# Nanobody mutants against antibiotic biosynthesis monooxygenase

Target, antibiotic biosynthesis monooxygenase: MSSLKTTTAALATTLALGAGAILNGTEVHAAEPVETAAKVGLWVVLDAKSGKEEEVAKFLLGGRSVVEAEPGTTTWYAVRLSKTQFAIFDTFPNEAGRTAHLEGKVAAALMAKAPDMLQRPPSIEKIDVLAVKLSPSK

Starting nanobody: QLQLVESGGGLVQAGGSMRLSCAASGSVNILEDGWHRQAPGKQRELVAAISFGVTFYDDSVKGRFTISRDNTKNTVYLQMNSLKVEDTAVYYCARRKLSIGNTVYWGQGTQVTVSS

A model of the two together, with the target as the first chain:
Amino acid sequence: MSSLKTTTAALATTLALGAGAILNGTEVHAAEPVETAAKVGLWVVLDAKSGKEEEVAKFLLGGRSVVEAEPGTTTWYAVRLSKTQFAIFDTFPNEAGRTAHLEGKVAAALMAKAPDMLQRPPSIEKIDVLAVKLSPSK
Amino acid sequence: QLQLVESGGGLVQAGGSMRLSCAASGSVNILEDGWHRQAPGKQRELVAAISFGVTFYDDSVKGRFTISRDNTKNTVYLQMNSLKVEDTAVYYCARRKLSIGNTVYWGQGTQVTVSS
């Protein structure tokens, strides 16, 4: 199945062989690796009220399924730092993805619950992602 | 260059009311507006905050104090009711910008004195 059937214009194609006739091939659009689609991030710290620690943990556990519906969020980690302190580290390919997340359902649910379960407002900081390493999937 | 100017402090009798105002000269990328207070010999403590339209209060003022924001005037208010002598402090407004490194801007402080 050769890629070279066309009246197609496409990206003007290369053709040859060296041979530079370019115009007819099957193009496969490679998915962007996570390592190059994680350029900016957020660092969020949550300080639980006394007696609300497990409620915060449970909220964070439930957040993953909601975040999976966010195409502009590349990675999302919810972590426990101590009995009472938690954090979220998440990454995005660009500012548009970061803004969409801050306006998204997980962020809205967090802010709606925060006065009841946190000692103070979430600490939220914009960060740049300098380097990423993920092990390949099988 | 963000500037914060508090007003509205002064002397008030216990049980009375007072409203503090904080006018700001800039308004983009705001994470949080807040009121803090520092009583003599104590550390500065958060009294009330508003972030993404959601309000937070220290337990000692809950039900008595209300924070609000008028976006048209770029002004944040603290309505203080049922004032107690232990509310006596210098009150500071603060604005936190959402940025890399999050810049916090503080007002100059305004004295609130509650007399018995």

The site on the target spans helical residues M111, A114 and P115, a loop from R120 to P122, and a strand from S123 to D128. The nanobody's CDR2 covers the helix and loop with F52, V54 and F56, while CDR3 follows the strand with L98, I100 and N102. In CDR1, L31 and E32 meet target I124 and P121, respectively.

Numbering is sequential along each chain and follows no antibody scheme; mutations are always in the nanobody. All structures and effects here are computed predictions, untested by experiment.

## S51T+S99A+I100L

For binding to the target, S51T+S99A+I100L is predicted to be detrimental. Both serines only graze the target, whereas I100 in CDR3 rests against target K126 and I127. Leucine's different branching may fit that strand less well, but the mutant has no reliable pose to confirm it.

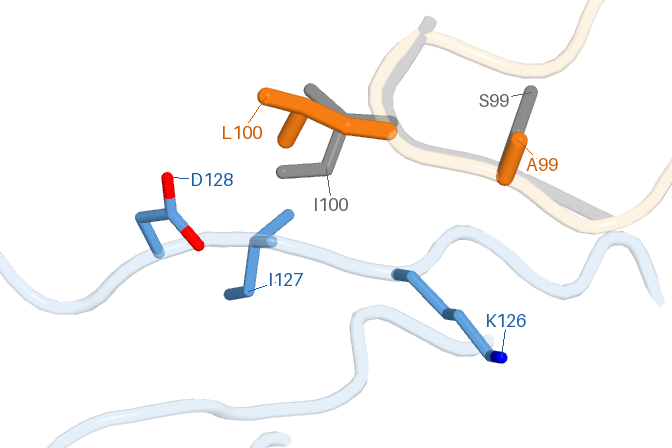
I100L and S99A beside target K126, I127 and D128, with old side chains in gray, new ones in orange and target residues in blue. The close-ups each come from a single predicted structure, whose polar contacts are dashed; a bond that most other predictions lack is treated as absent in the text.

## F52L+F56L

The expectation is that F52L+F56L greatly weakens binding. Both CDR2 rings touch target M111, and F56 also reaches target A114, P115, R120 and P121. The mutant cannot be placed with confidence; leucines are still hydrophobic but may cover too little of this surface.

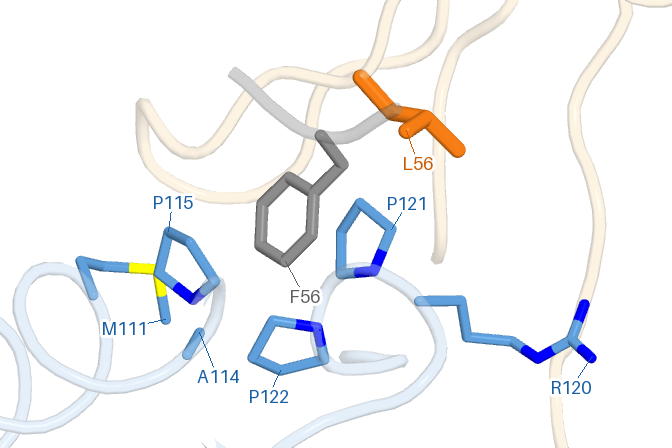
F56L among target M111, A114, P115 and R120 to P122.

## F56Y+L98H

The F56Y+L98H mutant is classed as strongly affinity-reducing in the prediction. Tyrosine adds a hydroxyl at a largely nonpolar patch, and histidine replaces a leucine lying along target I124 to K126. Burying either polar group could be costly, though the new contacts are uncertain.

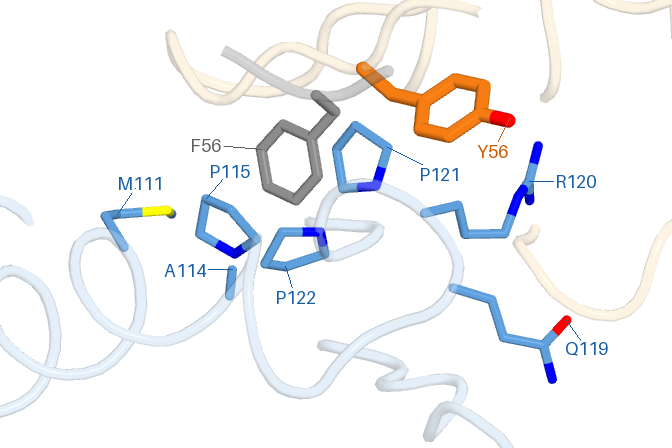
F56Y with target M111, A114, P115 and Q119 to P122.

## F56N+L98F

The F56N+L98F mutant's predicted affinity sinks far below the running best. Small, polar asparagine probably cannot replace the ring against the target's helix and loop, and phenylalanine at 98 may crowd the strand. No dependable pose separates these possibilities.

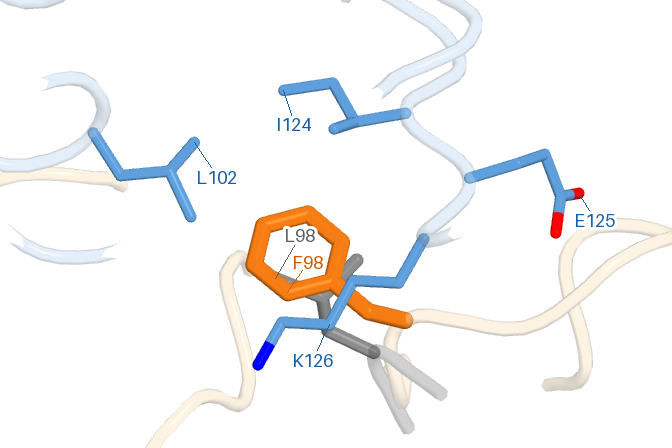
L98F near target L102, I124, E125 and K126.

## E32R+S99L

The modelled interaction of E32R+S99L loses much strength against the running best. E32R reverses a CDR1 charge beside target P121, while S99L adds bulk where serine just brushes target E125 and K126. Either might disturb the fit, and the mutant's binding geometry is unresolved.

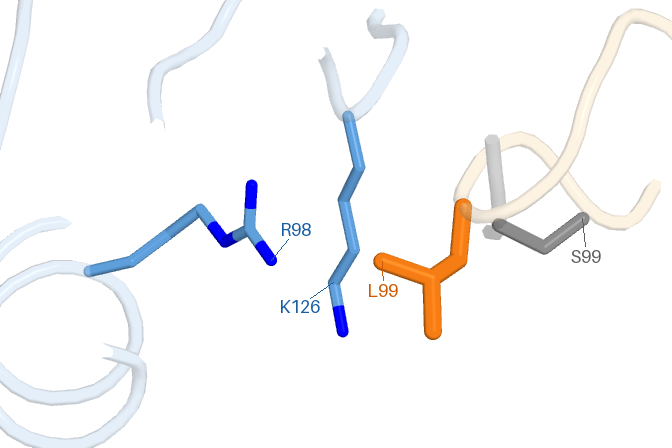
S99L overlaid on the earlier design's pose, near target R98 and K126.

## L98Y+S99W+I100Y

Under L98Y+S99W+I100Y, the interface is expected to become weaker. The original CDR3 stretch meets target I124 to I127 mainly through two aliphatic side chains. Three consecutive aromatics may be too bulky there, although no trustworthy pose is available to show a clash.

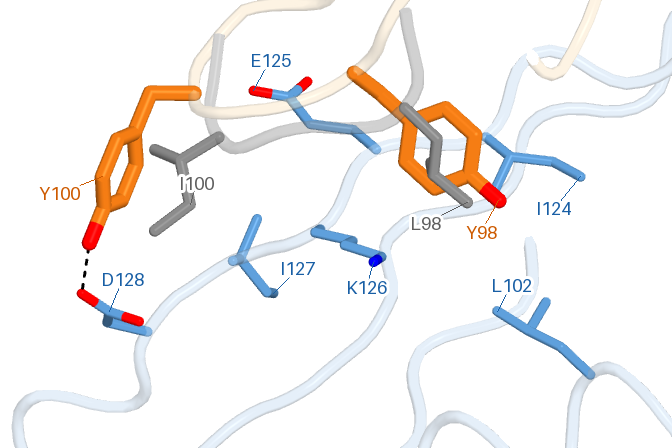
L98Y and I100Y with target L102 and I124 to D128.

## F52M+F56L

For predicted binding, F52M+F56L is highly detrimental. Both rings against target M111 are again removed, and no clear binding mode emerges. As with the double leucine mutant, hydrophobic character alone seems insufficient for this pair of positions.

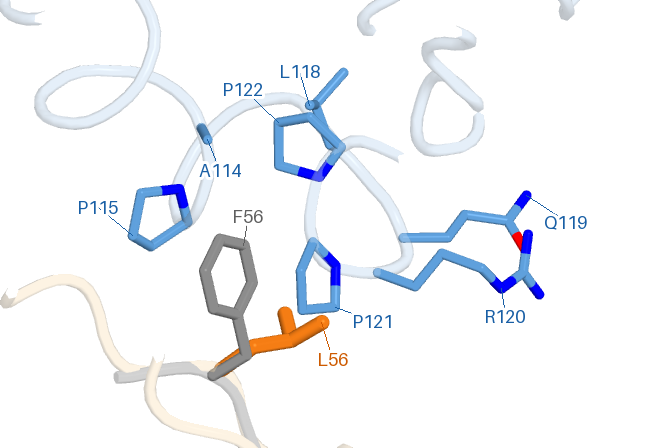
F56L superimposed on the earlier design's pose, with target A114, P115 and L118 to P122.

## F56M+I100R+N102I

The prediction is that F56M+I100R+N102I sharply weakens binding. Besides removing the F56 ring, it puts a positive charge near target K126 and replaces nanobody N102, which hydrogen-bonds to the backbone of target I124. Each is a plausible cost, but the new contacts cannot be assigned.

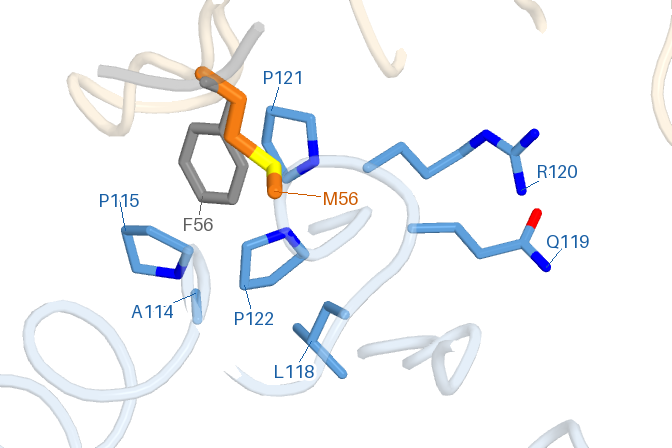
F56M beside target A114, P115 and L118 to P122.

## D33E+S51Q

The computed classification of D33E+S51Q is strongly affinity-enhancing. S51 in CDR2 hardly reaches target M111 and P121; the longer glutamine packs against both and hydrogen-bonds to the backbone of target P122. Nanobody L98 meanwhile loses its contact with target E125.

Filling the space at 51 is the likeliest explanation. Position 33 in CDR1 makes no lasting target contact before or after, but an indirect contribution remains possible. Both mutations are carried forward in the new running best.

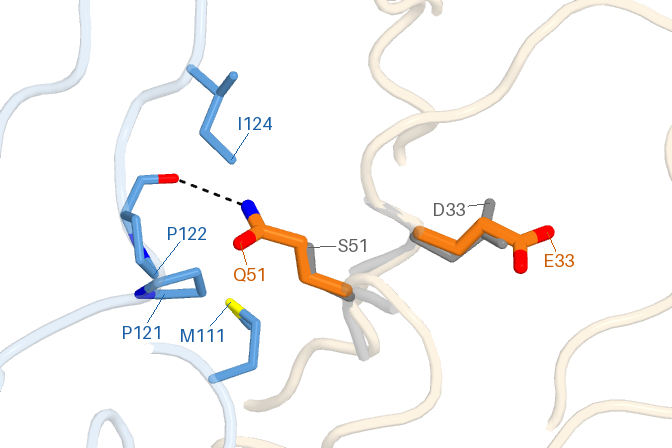
S51Q and D33E with target M111, P121, P122 and I124.

## Q51F+F52V

The Q51F+F52V mutant's modelled affinity falls far below the running best. Phenylalanine cannot supply glutamine's hydrogen bond, and valine is shorter than F52, which now touches target M111 and I124. The pose is uncertain, but a rigid ring at 51 apparently does not compensate for these changes.

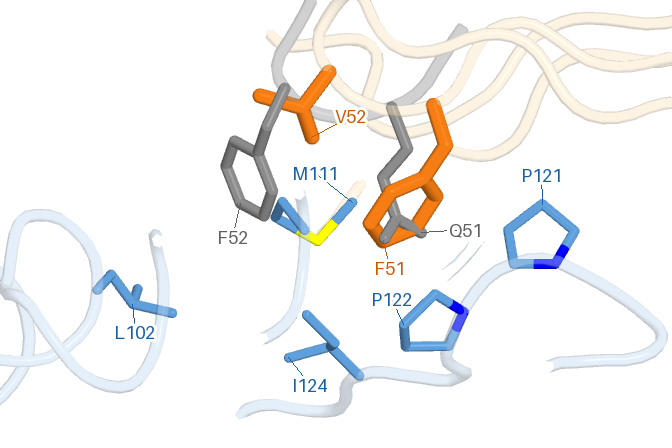
Q51F and F52V among target L102, M111, P121, P122 and I124.

## F56L+I100D

The interaction made by F56L+I100D is predicted to lose a great deal of strength. Leucine replaces a ring whose contacts now include target P122, and aspartate replaces nonpolar packing on target K126 and I127. Both parts of the interface may suffer, though no convincing pose results.

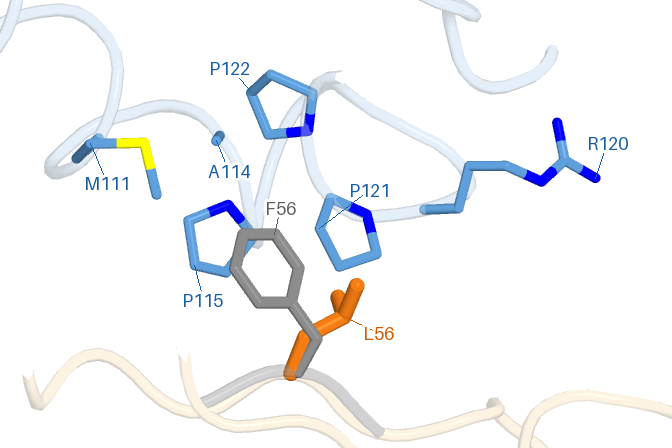
F56L laid onto the earlier design's pose, with target M111, A114, P115 and R120 to P122.

## Q51M+T55P

Under Q51M+T55P, the modelled interface becomes neither appreciably stronger nor weaker. Methionine gives up the hydrogen bond but packs against target M111, P121 and P122, suggesting that flexible reach matters more than polarity at 51. Position 55 only skims target P115 as either residue, and nanobody F52 loses contact with target I124. The running best is unchanged.

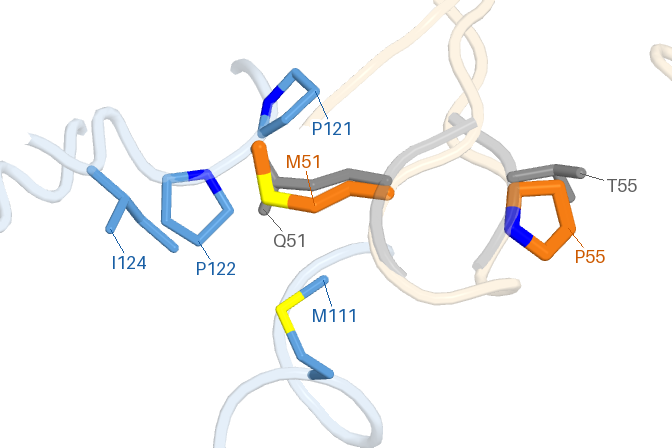
Q51M and T55P with target M111, P121, P122 and I124.

## F56K+S99G

For binding, F56K+S99G is computed to be very detrimental. Lysine brings a charge to the mostly nonpolar patch beside target R120, while glycine may loosen CDR3 where serine lightly touches target K126. Without a reliable pose, both explanations remain tentative.

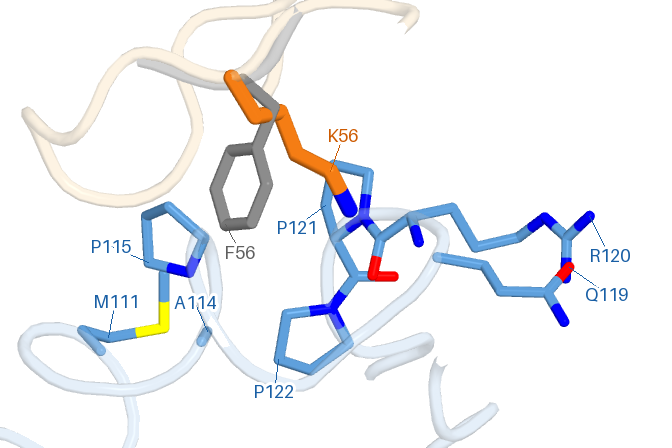
F56K overlaid on the earlier design's pose, near target M111, A114, P115 and Q119 to P122.

## E32I+F56W+I100Q

E32I+F56W+I100Q is expected to weaken binding. Tryptophan retains only target R120 and P121 from the phenylalanine's contacts, and nanobody Q51 stops packing against target P121. The larger ring seems a poorer fit.

Elsewhere, nanobody I32 keeps the contact with target P121, Q100 trades strand packing for a hydrogen bond to target D128, and the nanobody G101 backbone gains one to target E125. These bonds apparently do not offset the lost packing.

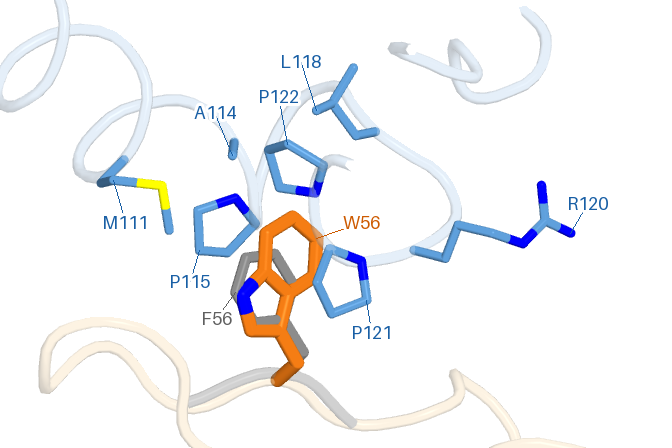
F56W among target M111, A114, P115, L118 and R120 to P122.

## Q51M+N102K+V104I

The predicted classification of Q51M+N102K+V104I is affinity-enhancing. In CDR3, K102 gives up asparagine's hydrogen bond to target I124 and forms a salt bridge with target E125, while the S99 backbone gains a hydrogen bond to the backbone of target K126. Nanobody M51 again exchanges a hydrogen bond for packing on target P122, and position 104 stays out of steady contact. Nanobody F52 and I100 lose target I124 and I127, respectively.

Since Q51M was part of a neutral pair earlier, the CDR3 changes may explain the gain, but none is isolated. All three mutations enter the running best.

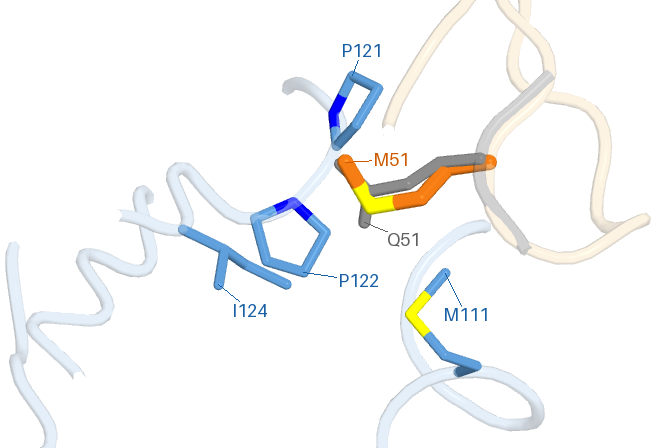
Q51M beside target M111, P121, P122 and I124.

## F52R+K102G+T103L

The F52R+K102G+T103L mutant's predicted affinity stays about level with the running best. Arginine still lies against target M111 and adds a hydrogen bond to the backbone of target L102. Glycine removes the salt bridge to target E125, and nanobody position 103 makes no steady contact either way. A gain and a loss may cancel, or both may be small. The mutations are not kept.

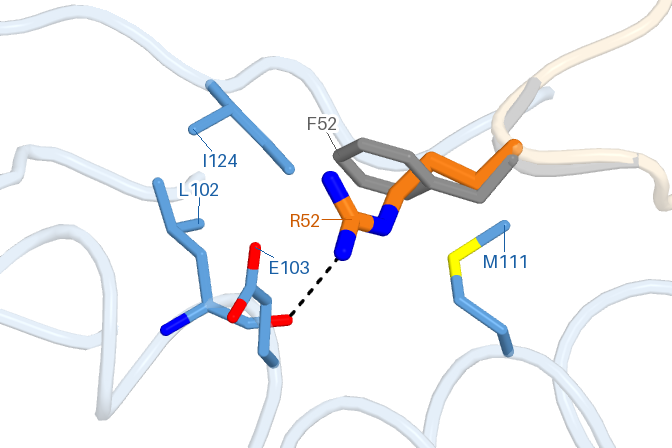
F52R with target L102, E103, M111 and I124.

## E32G+V54Y+I100E

The computed interaction of E32G+V54Y+I100E is far weaker than that of the running best. Glycine loses target P121. Nanobody E100 still touches target K126 but sits near the like charge of target D128. Tyrosine at 54 adds target A112 to valine's contacts, yet nanobody F56 loses target P122 and K102 loses its salt bridge. Repulsion and disturbed packing may both contribute.

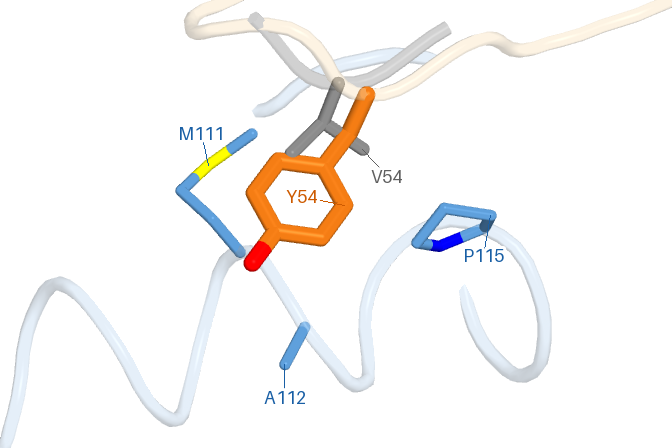
V54Y beside target M111, A112 and P115.

## E32F+F56L+S99D

Under E32F+F56L+S99D, the interface is predicted to become much weaker. The mutant adds bulk by target P121, removes the F56 ring and places an acid where the nanobody backbone bonds to target K126. Its pose is unresolved, but the result matches the other mutants containing F56L.

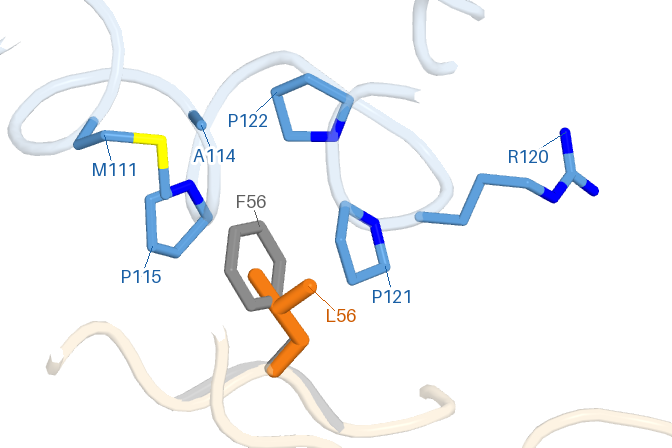
F56L superimposed on the earlier design's pose, with target M111, A114, P115 and R120 to P122.

## D33E+S51M+N102K+V104I and what the target favors

The best design overall: QLQLVESGGGLVQAGGSMRLSCAASGSVNILEEGWHRQAPGKQRELVAAIMFGVTFYDDSVKGRFTISRDNTKNTVYLQMNSLKVEDTAVYYCARRKLSIGKTIYWGQGTQVTVSS

It is predicted to bind far better than the start, with a confidently modelled interface. In its framework, D59 forms a salt bridge with target K49, which also lies near the like charge of nanobody K62.

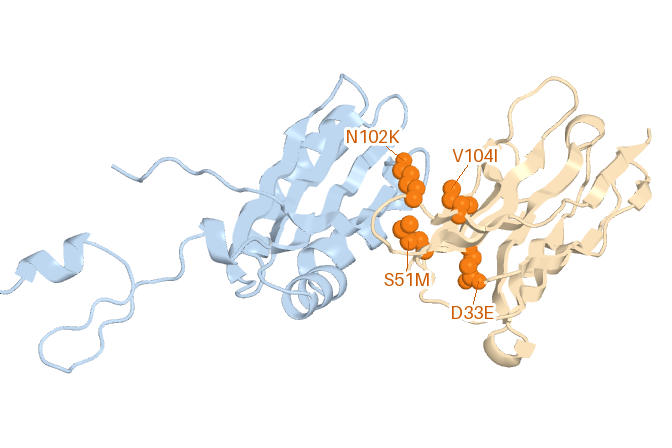
The final complex, with the target in pale blue, the nanobody in pale orange and side chains that differ from the start as orange spheres.

The predictions favor close CDR2 packing over target M111, A114, P115, P121 and P122. Phenylalanine at 56 appears central: every mutant replacing it fares worse, although each carries other mutations. Position 51 suits a long, flexible side chain such as methionine or glutamine. F52 and V54 complete this surface, with arginine tolerated at 52 in one combination, and L31 and E32 add contacts from CDR1.

Along the target strand, the favored CDR3 has aliphatic L98 and I100, a small S99 bonding through its backbone, and lysine at 102 opposite target E125, though that salt bridge is not indispensable. The predictions disfavor combinations that replace F56, shrink position 52, crowd 98 to 100 with aromatics, or put an acid at 100 near target D128.